Q: The target is a eukaryotic protein containing a large ribosomal subunit protein uL15/eL18 domain, with this sequence: MGVDLKSGGRQRKSHRTAPKSNNVYLKLLVKLYSFLVRRTDSKFNKVILKRLFMSKINRPPLSLSRLGRYMEGKDGQIAVVVGTITDDVRLYEVPKLRVCALRFTETARARILKAGGEILTFDQLALQAPTGANTCLLRGRKNAREAVRHFGPAPGVPHSHTKPYVRSKGRKFEKARGRRSSKGYKC

The starting design is a 93-residue minibinder: SEEAERRKERLLRRIRRELREKVERGEDLKELYEKTVREVREFVRENRGNKELALRFVEKVAAGSFFIVMDESPEFYRFLDRLFDVYEEEQRQ

Structure prediction before any mutation:
């Protein structure tokens, strides 16, 4: 049961009001969306601004595979991601997508364009969907990063699937039997 | 309408070109800001019946100006505010 029995022992971190990055384009986008949030009554713009402040950990990349899956049945909508779009080599065919993101890896960009899709910047998004009409706001998985695999019960605990901190990723270390189900069984 | 959309795009391209040229020359923008505000008011007034078109035009001018001028001065922000003030004033008719 999720009852919080402890009070006053922990303060929640305040929300960011500015990005920590020195990236000029990010600062410009923050200024643009800060102005737009002040001058328009748009929840869509407020969410975008909030996400522009977020750290890299809170803006995980979104793969083309997941992007395509999330956009199924949403033909004509613009997929909006405050973050990076990455390629997924396992994906055989990239659907035709209209995508707005902060960054695209070179291969992801090429595959979107090859499929006849469209790449948008956030300034172009503001021009095409000023209130977020016909958009789908998406976010990458925070739990997909490598560091999260090390969280949880210690690797030696029964039924733990926590990845140990090892000095190398080779077959004598991370890929050894007993460390990955795909290399044999895990005890 | 399609005609109003074409007028919007032509006007937007001209405003962007004028801003870009003056910025590249390092010239004072005060008179161009005032001209742009007047042109925006005229467009908003002419399209009072199409609220979304008028607002999108104002947003396009503001967003374009951010990327062309790249200024943090109070004068620039007053210009941007004036663009939206004009829209709001014309909607209150």

How does it sit on the target?

A: All structures and binding outcomes here are computed predictions, not laboratory measurements. On binder helix 3, A63, F66 and F67 meet a largely nonpolar patch around target L28 and L32, while E59 and K60 rest against target P130 and L127, respectively. Binder E72, in the following loop, forms a salt bridge with target K31. On binder helix 4, L80 and F84 touch target F35, and D81, D85 and E88 pair with target R39, with D81 also reaching R38.

Q: What does E59M+K60R do on helix 3?

A: Predicted affinity is higher, and this design becomes the template, the basis for further changes. E59 touches only target P130, whereas M59 also reaches T40 and T131. R60 keeps the lysine's contact with target L127, adds P130 and donates a hydrogen bond to the L127 backbone. Wider packing and the new bond may both help, but their effects cannot be separated.

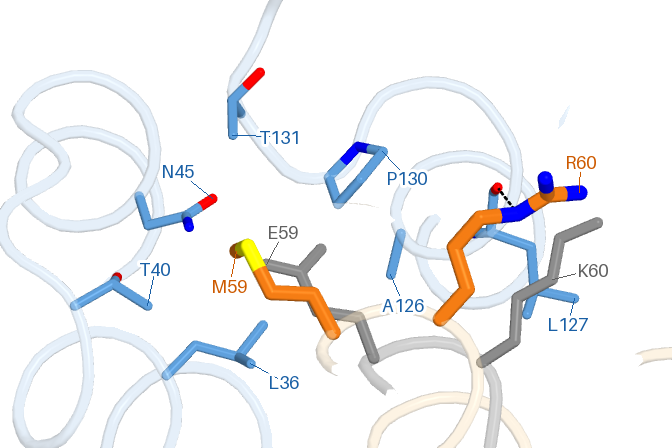
E59M+K60R near target T40, L127, P130 and T131, with old side chains gray, new ones orange and target residues blue. Only one of the repeated predictions is pictured each time, with dashes for its possible hydrogen bonds; the text counts only contacts that most of the models share.

Q: How about L80V+F84E on helix 4?

A: The design is far less likely to bind, by the model. In the template, L80 lies against target F35, and F84 against F35, R39 and T40. The variant cannot be placed reliably, so its contacts are unknown. Shortening one side chain and charging the other probably strips nonpolar cover from F35.

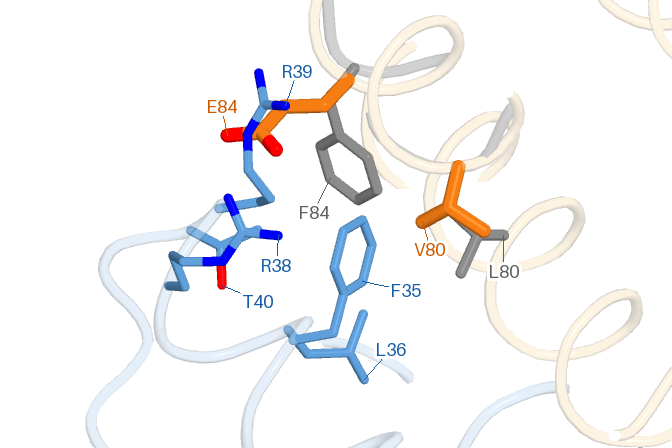
L80V+F84E laid onto the template's pose, beside target F35, R39 and T40.

Q: What happens with R56E+E72D?

A: The modelled interface improves, and both changes enter the template. Position 56 on helix 3 touches target P130 before and after, and the shorter D72 keeps the salt bridge to target K31 while giving up the packing against it. Binder M59 also loses target T131, and binder F67 loses target L29, so the contacts do not explain the gain.

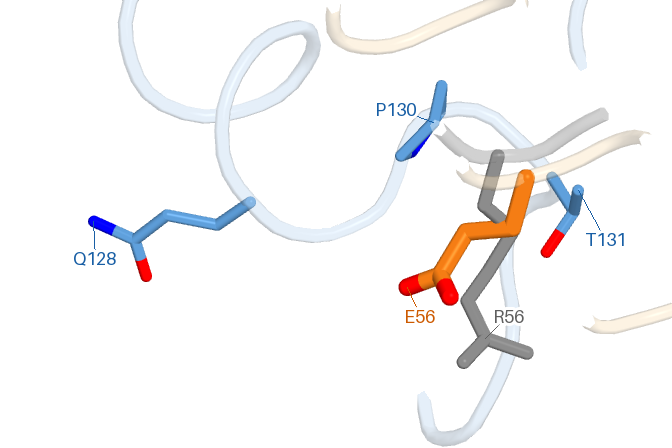
R56E beside target Q128, P130 and T131.

Q: And M59F+F66Y, both on helix 3?

A: Predicted affinity is much lower, so the template stands. Its M59 fits against target T40 and P130, and its F66 against target L28, K31 and L32; the variant has no dependable pose. A rigid ring may not fit where flexible methionine does, or the added hydroxyl may be poorly accommodated beside the leucines.

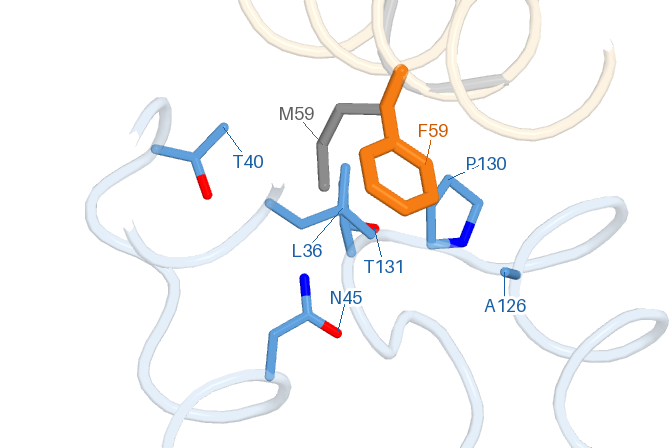
M59F superimposed on the template's pose, near target T40, P130 and T131.

Q: What does F67N do on its own?

A: The modelled interaction gets far weaker, and F67 stays. From helix 3, its ring contacts target L28, L32 and D123. With asparagine there, no convincing complex emerges, which suggests that a small polar amide cannot replace a broad hydrophobic surface against the leucines.

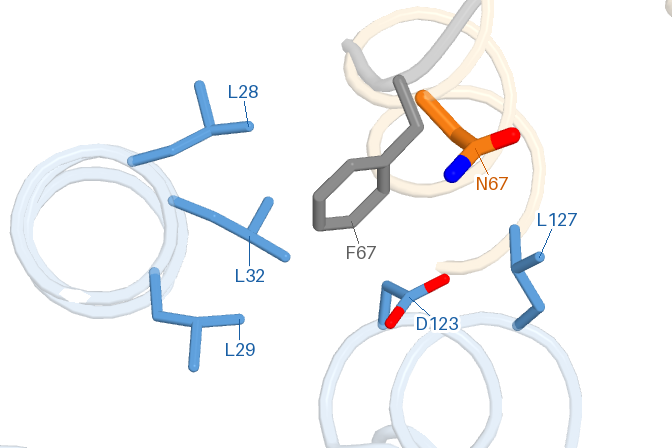
F67N laid onto the template's pose, facing target L28, L32 and D123.

Q: How does R60M+F67A fare?

A: It is predicted to bind much more weakly and is set aside, with its position on the target uncertain. Methionine cannot make R60's side-chain hydrogen bond to the backbone of target L127, and alanine lacks the ring that F67 lays against target L28 and L32. Either loss could be responsible.

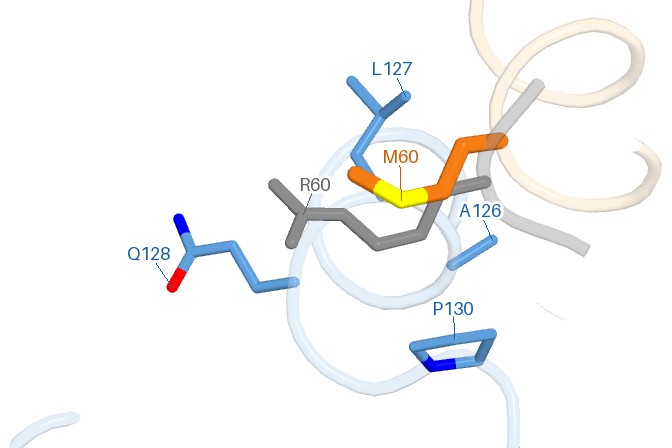
R60M near target L127, Q128 and P130.

Q: What about E56R+F66W?

A: Binding becomes far less likely, by the model, and neither change is kept. Template E56 touches target P130, and F66 sits against target L28, K31 and L32, but no trustworthy pose shows what replaces them. Tryptophan may be too bulky here, although restoring the positive charge at 56 could also contribute.

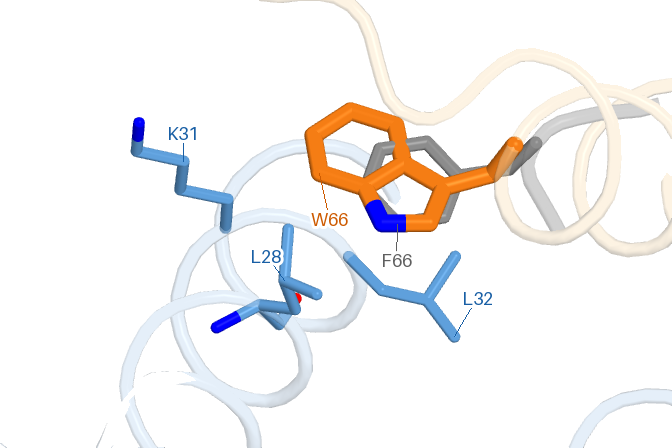
F66W beside target L28, K31 and L32.

Q: What is the effect of L80F on helix 4?

A: The modelled interface deteriorates sharply, so L80 remains. Leucine touches target F35, and phenylalanine reaches both F35 and L32. However, binder F67 loses target L28, and binder F84 loses target F35. The larger ring seems to gain its contact by displacing its neighbours.

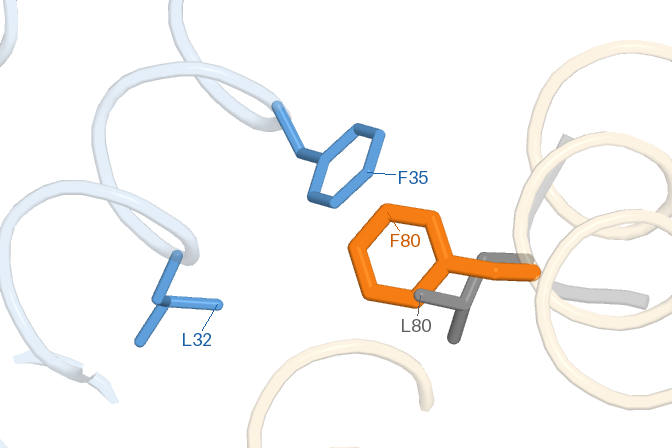
L80F next to target L32 and F35.

Q: And F66Y+F67Y?

A: Predicted affinity is far lower, and the template keeps both phenylalanines. They share target L28 and L32, whereas the double tyrosine design has no well-defined placement. Each ring gains only a hydroxyl, so the likely cost is putting polar groups into a nonpolar patch without good hydrogen-bond partners.

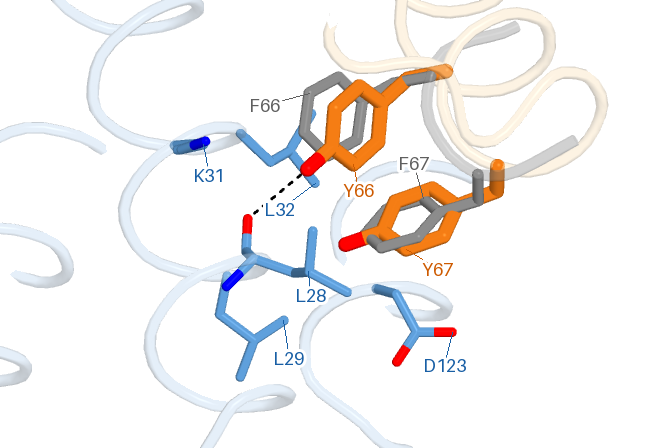
F66Y+F67Y among target L28, K31, L32 and D123.

Q: What does F67H give?

A: A much weaker modelled interaction, leaving the template unchanged. The model cannot settle on a pose to compare with F67's packing against target L28, L32 and D123. Histidine is aromatic but smaller and more polar, so a flat ring alone appears insufficient.

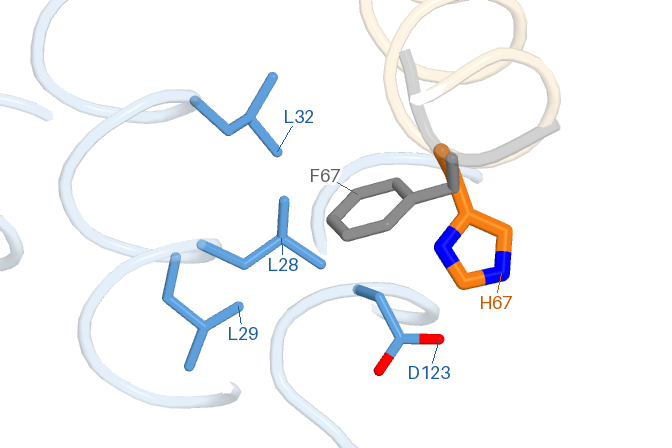
F67H overlaid on the template's pose, near target L28, L32 and D123.

Q: How does A62V on helix 3 turn out?

A: This design is predicted to bind more tightly and becomes the template. Alanine only grazes target F35, while valine packs against it. On helix 4, binder D81 also gains contact with target F35, and binder F84 with target L36. The extra methyl groups probably fill a small gap and let the surrounding side chains settle closer.

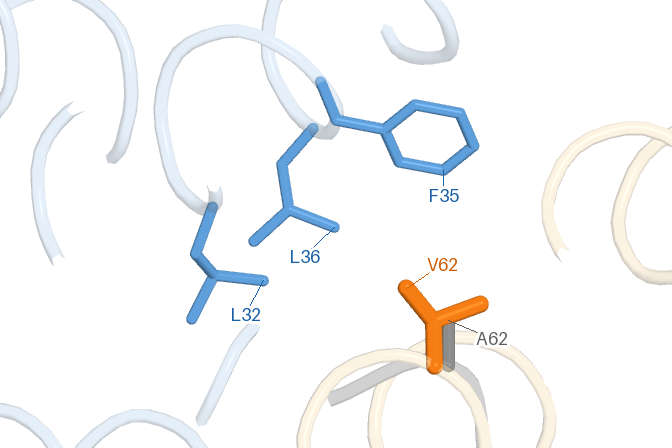
A62V beside target L32, F35 and L36.

Q: What comes of R60Q+D72W?

A: Predicted affinity is about the same, and the template is retained. Like arginine, Q60 touches target L127 and P130 and hydrogen-bonds to the L127 backbone; it adds a bond to the Q128 backbone. In the loop, W72 trades the salt bridge with target K31 for packing on L28 and K31. Both changes may be neutral, or one may offset the other.

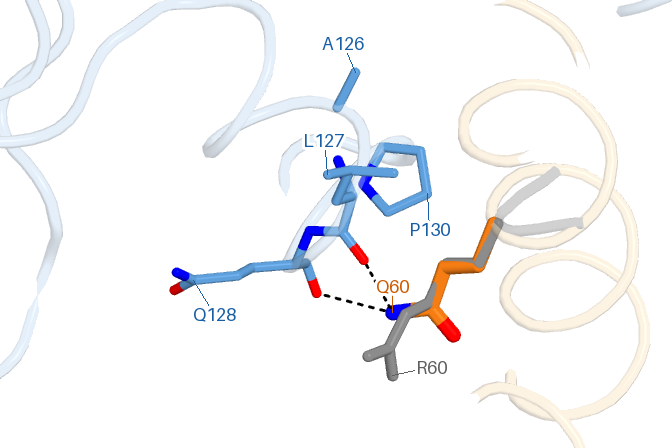
R60Q alongside target L127, Q128 and P130.

Q: And R60Y alone?

A: The modelled interaction gets much weaker, so R60 stays. Tyrosine still touches target L127 and P130, but its hydrogen bond goes to the backbone of Q128 instead of L127. Binder E56, D81 and F84 also lose their respective contacts with target P130, F35 and L36. The stiff ring may disturb how both helices sit.

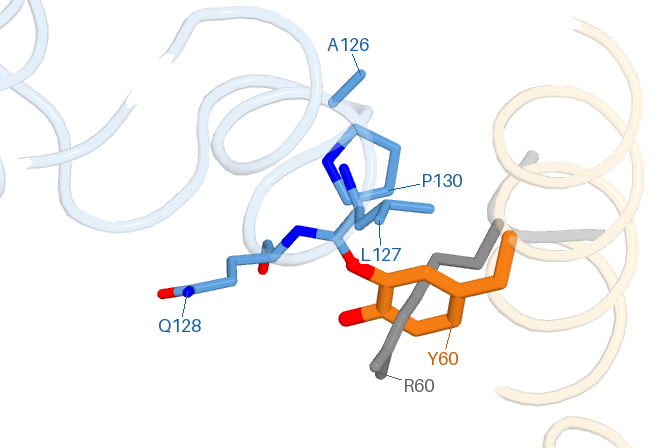
R60Y near target L127, Q128 and P130.

Q: What does Y77R do on helix 4?

A: The modelled interface is about as good as before, and the change is not adopted. Y77 touches target F35, whereas arginine finds no lasting partner on the target. This particular contact with F35 therefore looks dispensable.

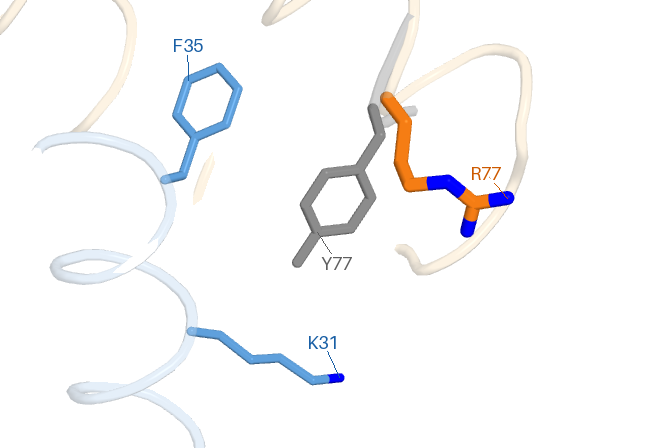
Y77R with target K31 and F35.

Q: How about R60E?

A: It is predicted to bind far more weakly, and the template holds. Glutamate keeps the contact with target P130 but loses both the packing and the backbone hydrogen bond at target L127; binder E56 also leaves P130. A carboxylate cannot donate a hydrogen bond to a backbone carbonyl, which plausibly accounts for much of the drop.

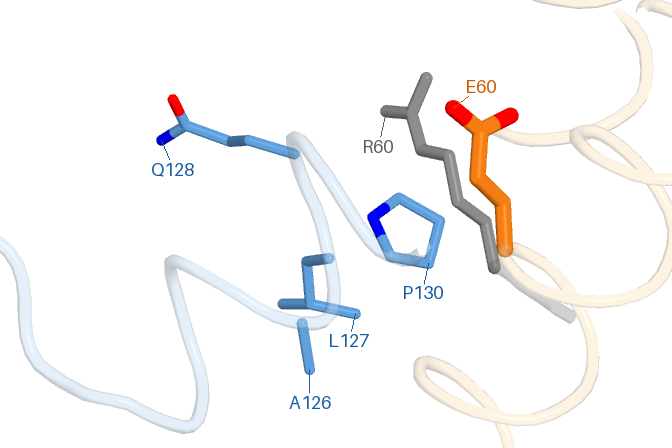
R60E beside target L127, Q128 and P130.

Q: What happens with F67Y by itself?

A: Predicted affinity is much lower, and F67 is retained. Tyrosine touches target D123 but no longer L28 or L32, and binder F84 loses target L36. The hydroxyl apparently keeps the ring from seating on the leucines. This change could thus explain the F66Y+F67Y result without any contribution from position 66.

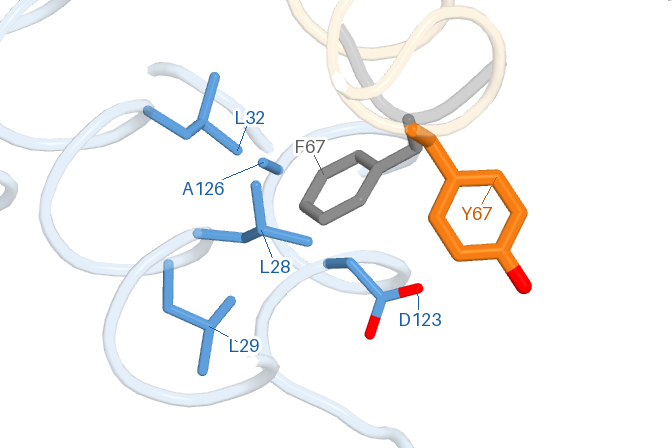
F67Y near target L28, L32 and D123.

Q: And E56R+F84Q?

A: By the model, this design is far less likely to bind, so it is dropped. Template E56 meets target P130, and F84 spans target F35, L36, R39 and T40; the variant yields no credible arrangement. Losing the ring is a plausible cause, as with L80V+F84E, but neither design isolates position 84.

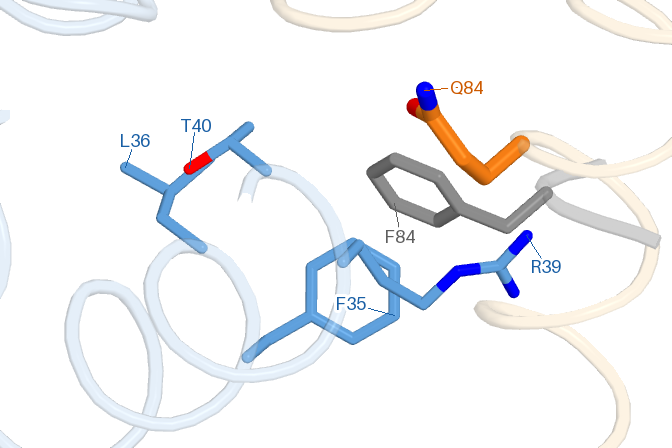
F84Q facing target F35, L36, R39 and T40.

Q: What does F67A+F84W do?

A: The modelled interface deteriorates greatly, and neither change is kept. W84 touches the same target residues as F84, but A67 merely brushes target L28 and loses L32 and D123. The binder shifts: M59 gains target A126 and F66 gains target F35, while E56 and M59 leave target P130 and R60 loses its bond to target L127. A larger ring at 84 evidently does not compensate for the missing one at 67, and may carry its own cost.

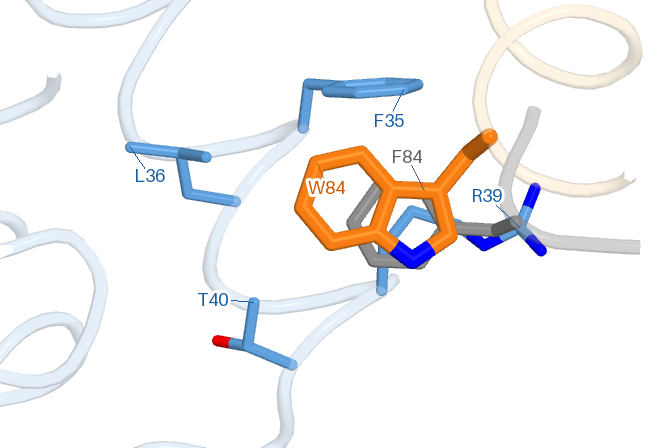
F84W against target F35, L36, R39 and T40.

Q: Which design is best overall?

A: The one carrying R56E+E59M+K60R+A62V+E72D, which has a confidently modelled interface and far higher predicted affinity than the start: SEEAERRKERLLRRIRRELREKVERGEDLKELYEKTVREVREFVRENRGNKELALEFVMRVVAGSFFIVMDDSPEFYRFLDRLFDVYEEEQRQ

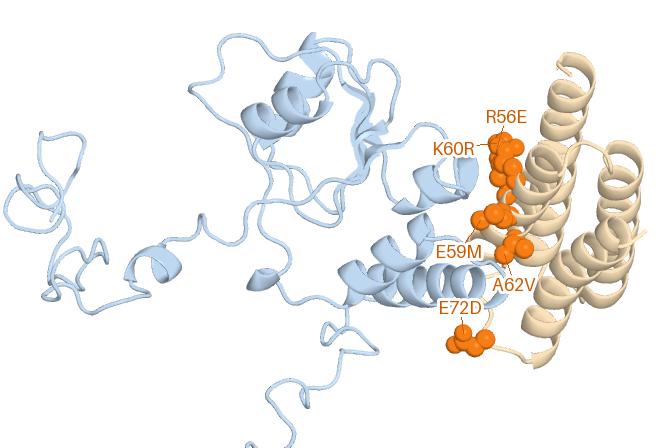
The whole final complex, with the target pale blue, the binder pale orange and side chains that differ from the start as orange spheres.

Q: What does this target want from a binder?

A: The predictions favor a closely fitted hydrophobic centre. The clearest preference is for phenylalanine at binder position 67, against target L28 and L32, where asparagine, histidine and tyrosine all fare much worse. Binder F66 and F84 also look worth keeping, though that evidence comes from paired changes. Around target F35, size appears to matter: valine is favored over alanine at binder position 62, but leucine over phenylalanine at 80.

Near target L127 and P130, the favored designs pair flexible M59 with a side chain at 60 that donates a hydrogen bond to the L127 backbone, as arginine or glutamine does; tyrosine and glutamate are best avoided there. Binder D81, D85 and E88 complement the positive charge around target R38 and R39, although no change tests them, and binder positions 72 and 77 appear more tolerant. Above all, the predictions disfavor polar groups on the target's leucine patch and added bulk that displaces existing contacts.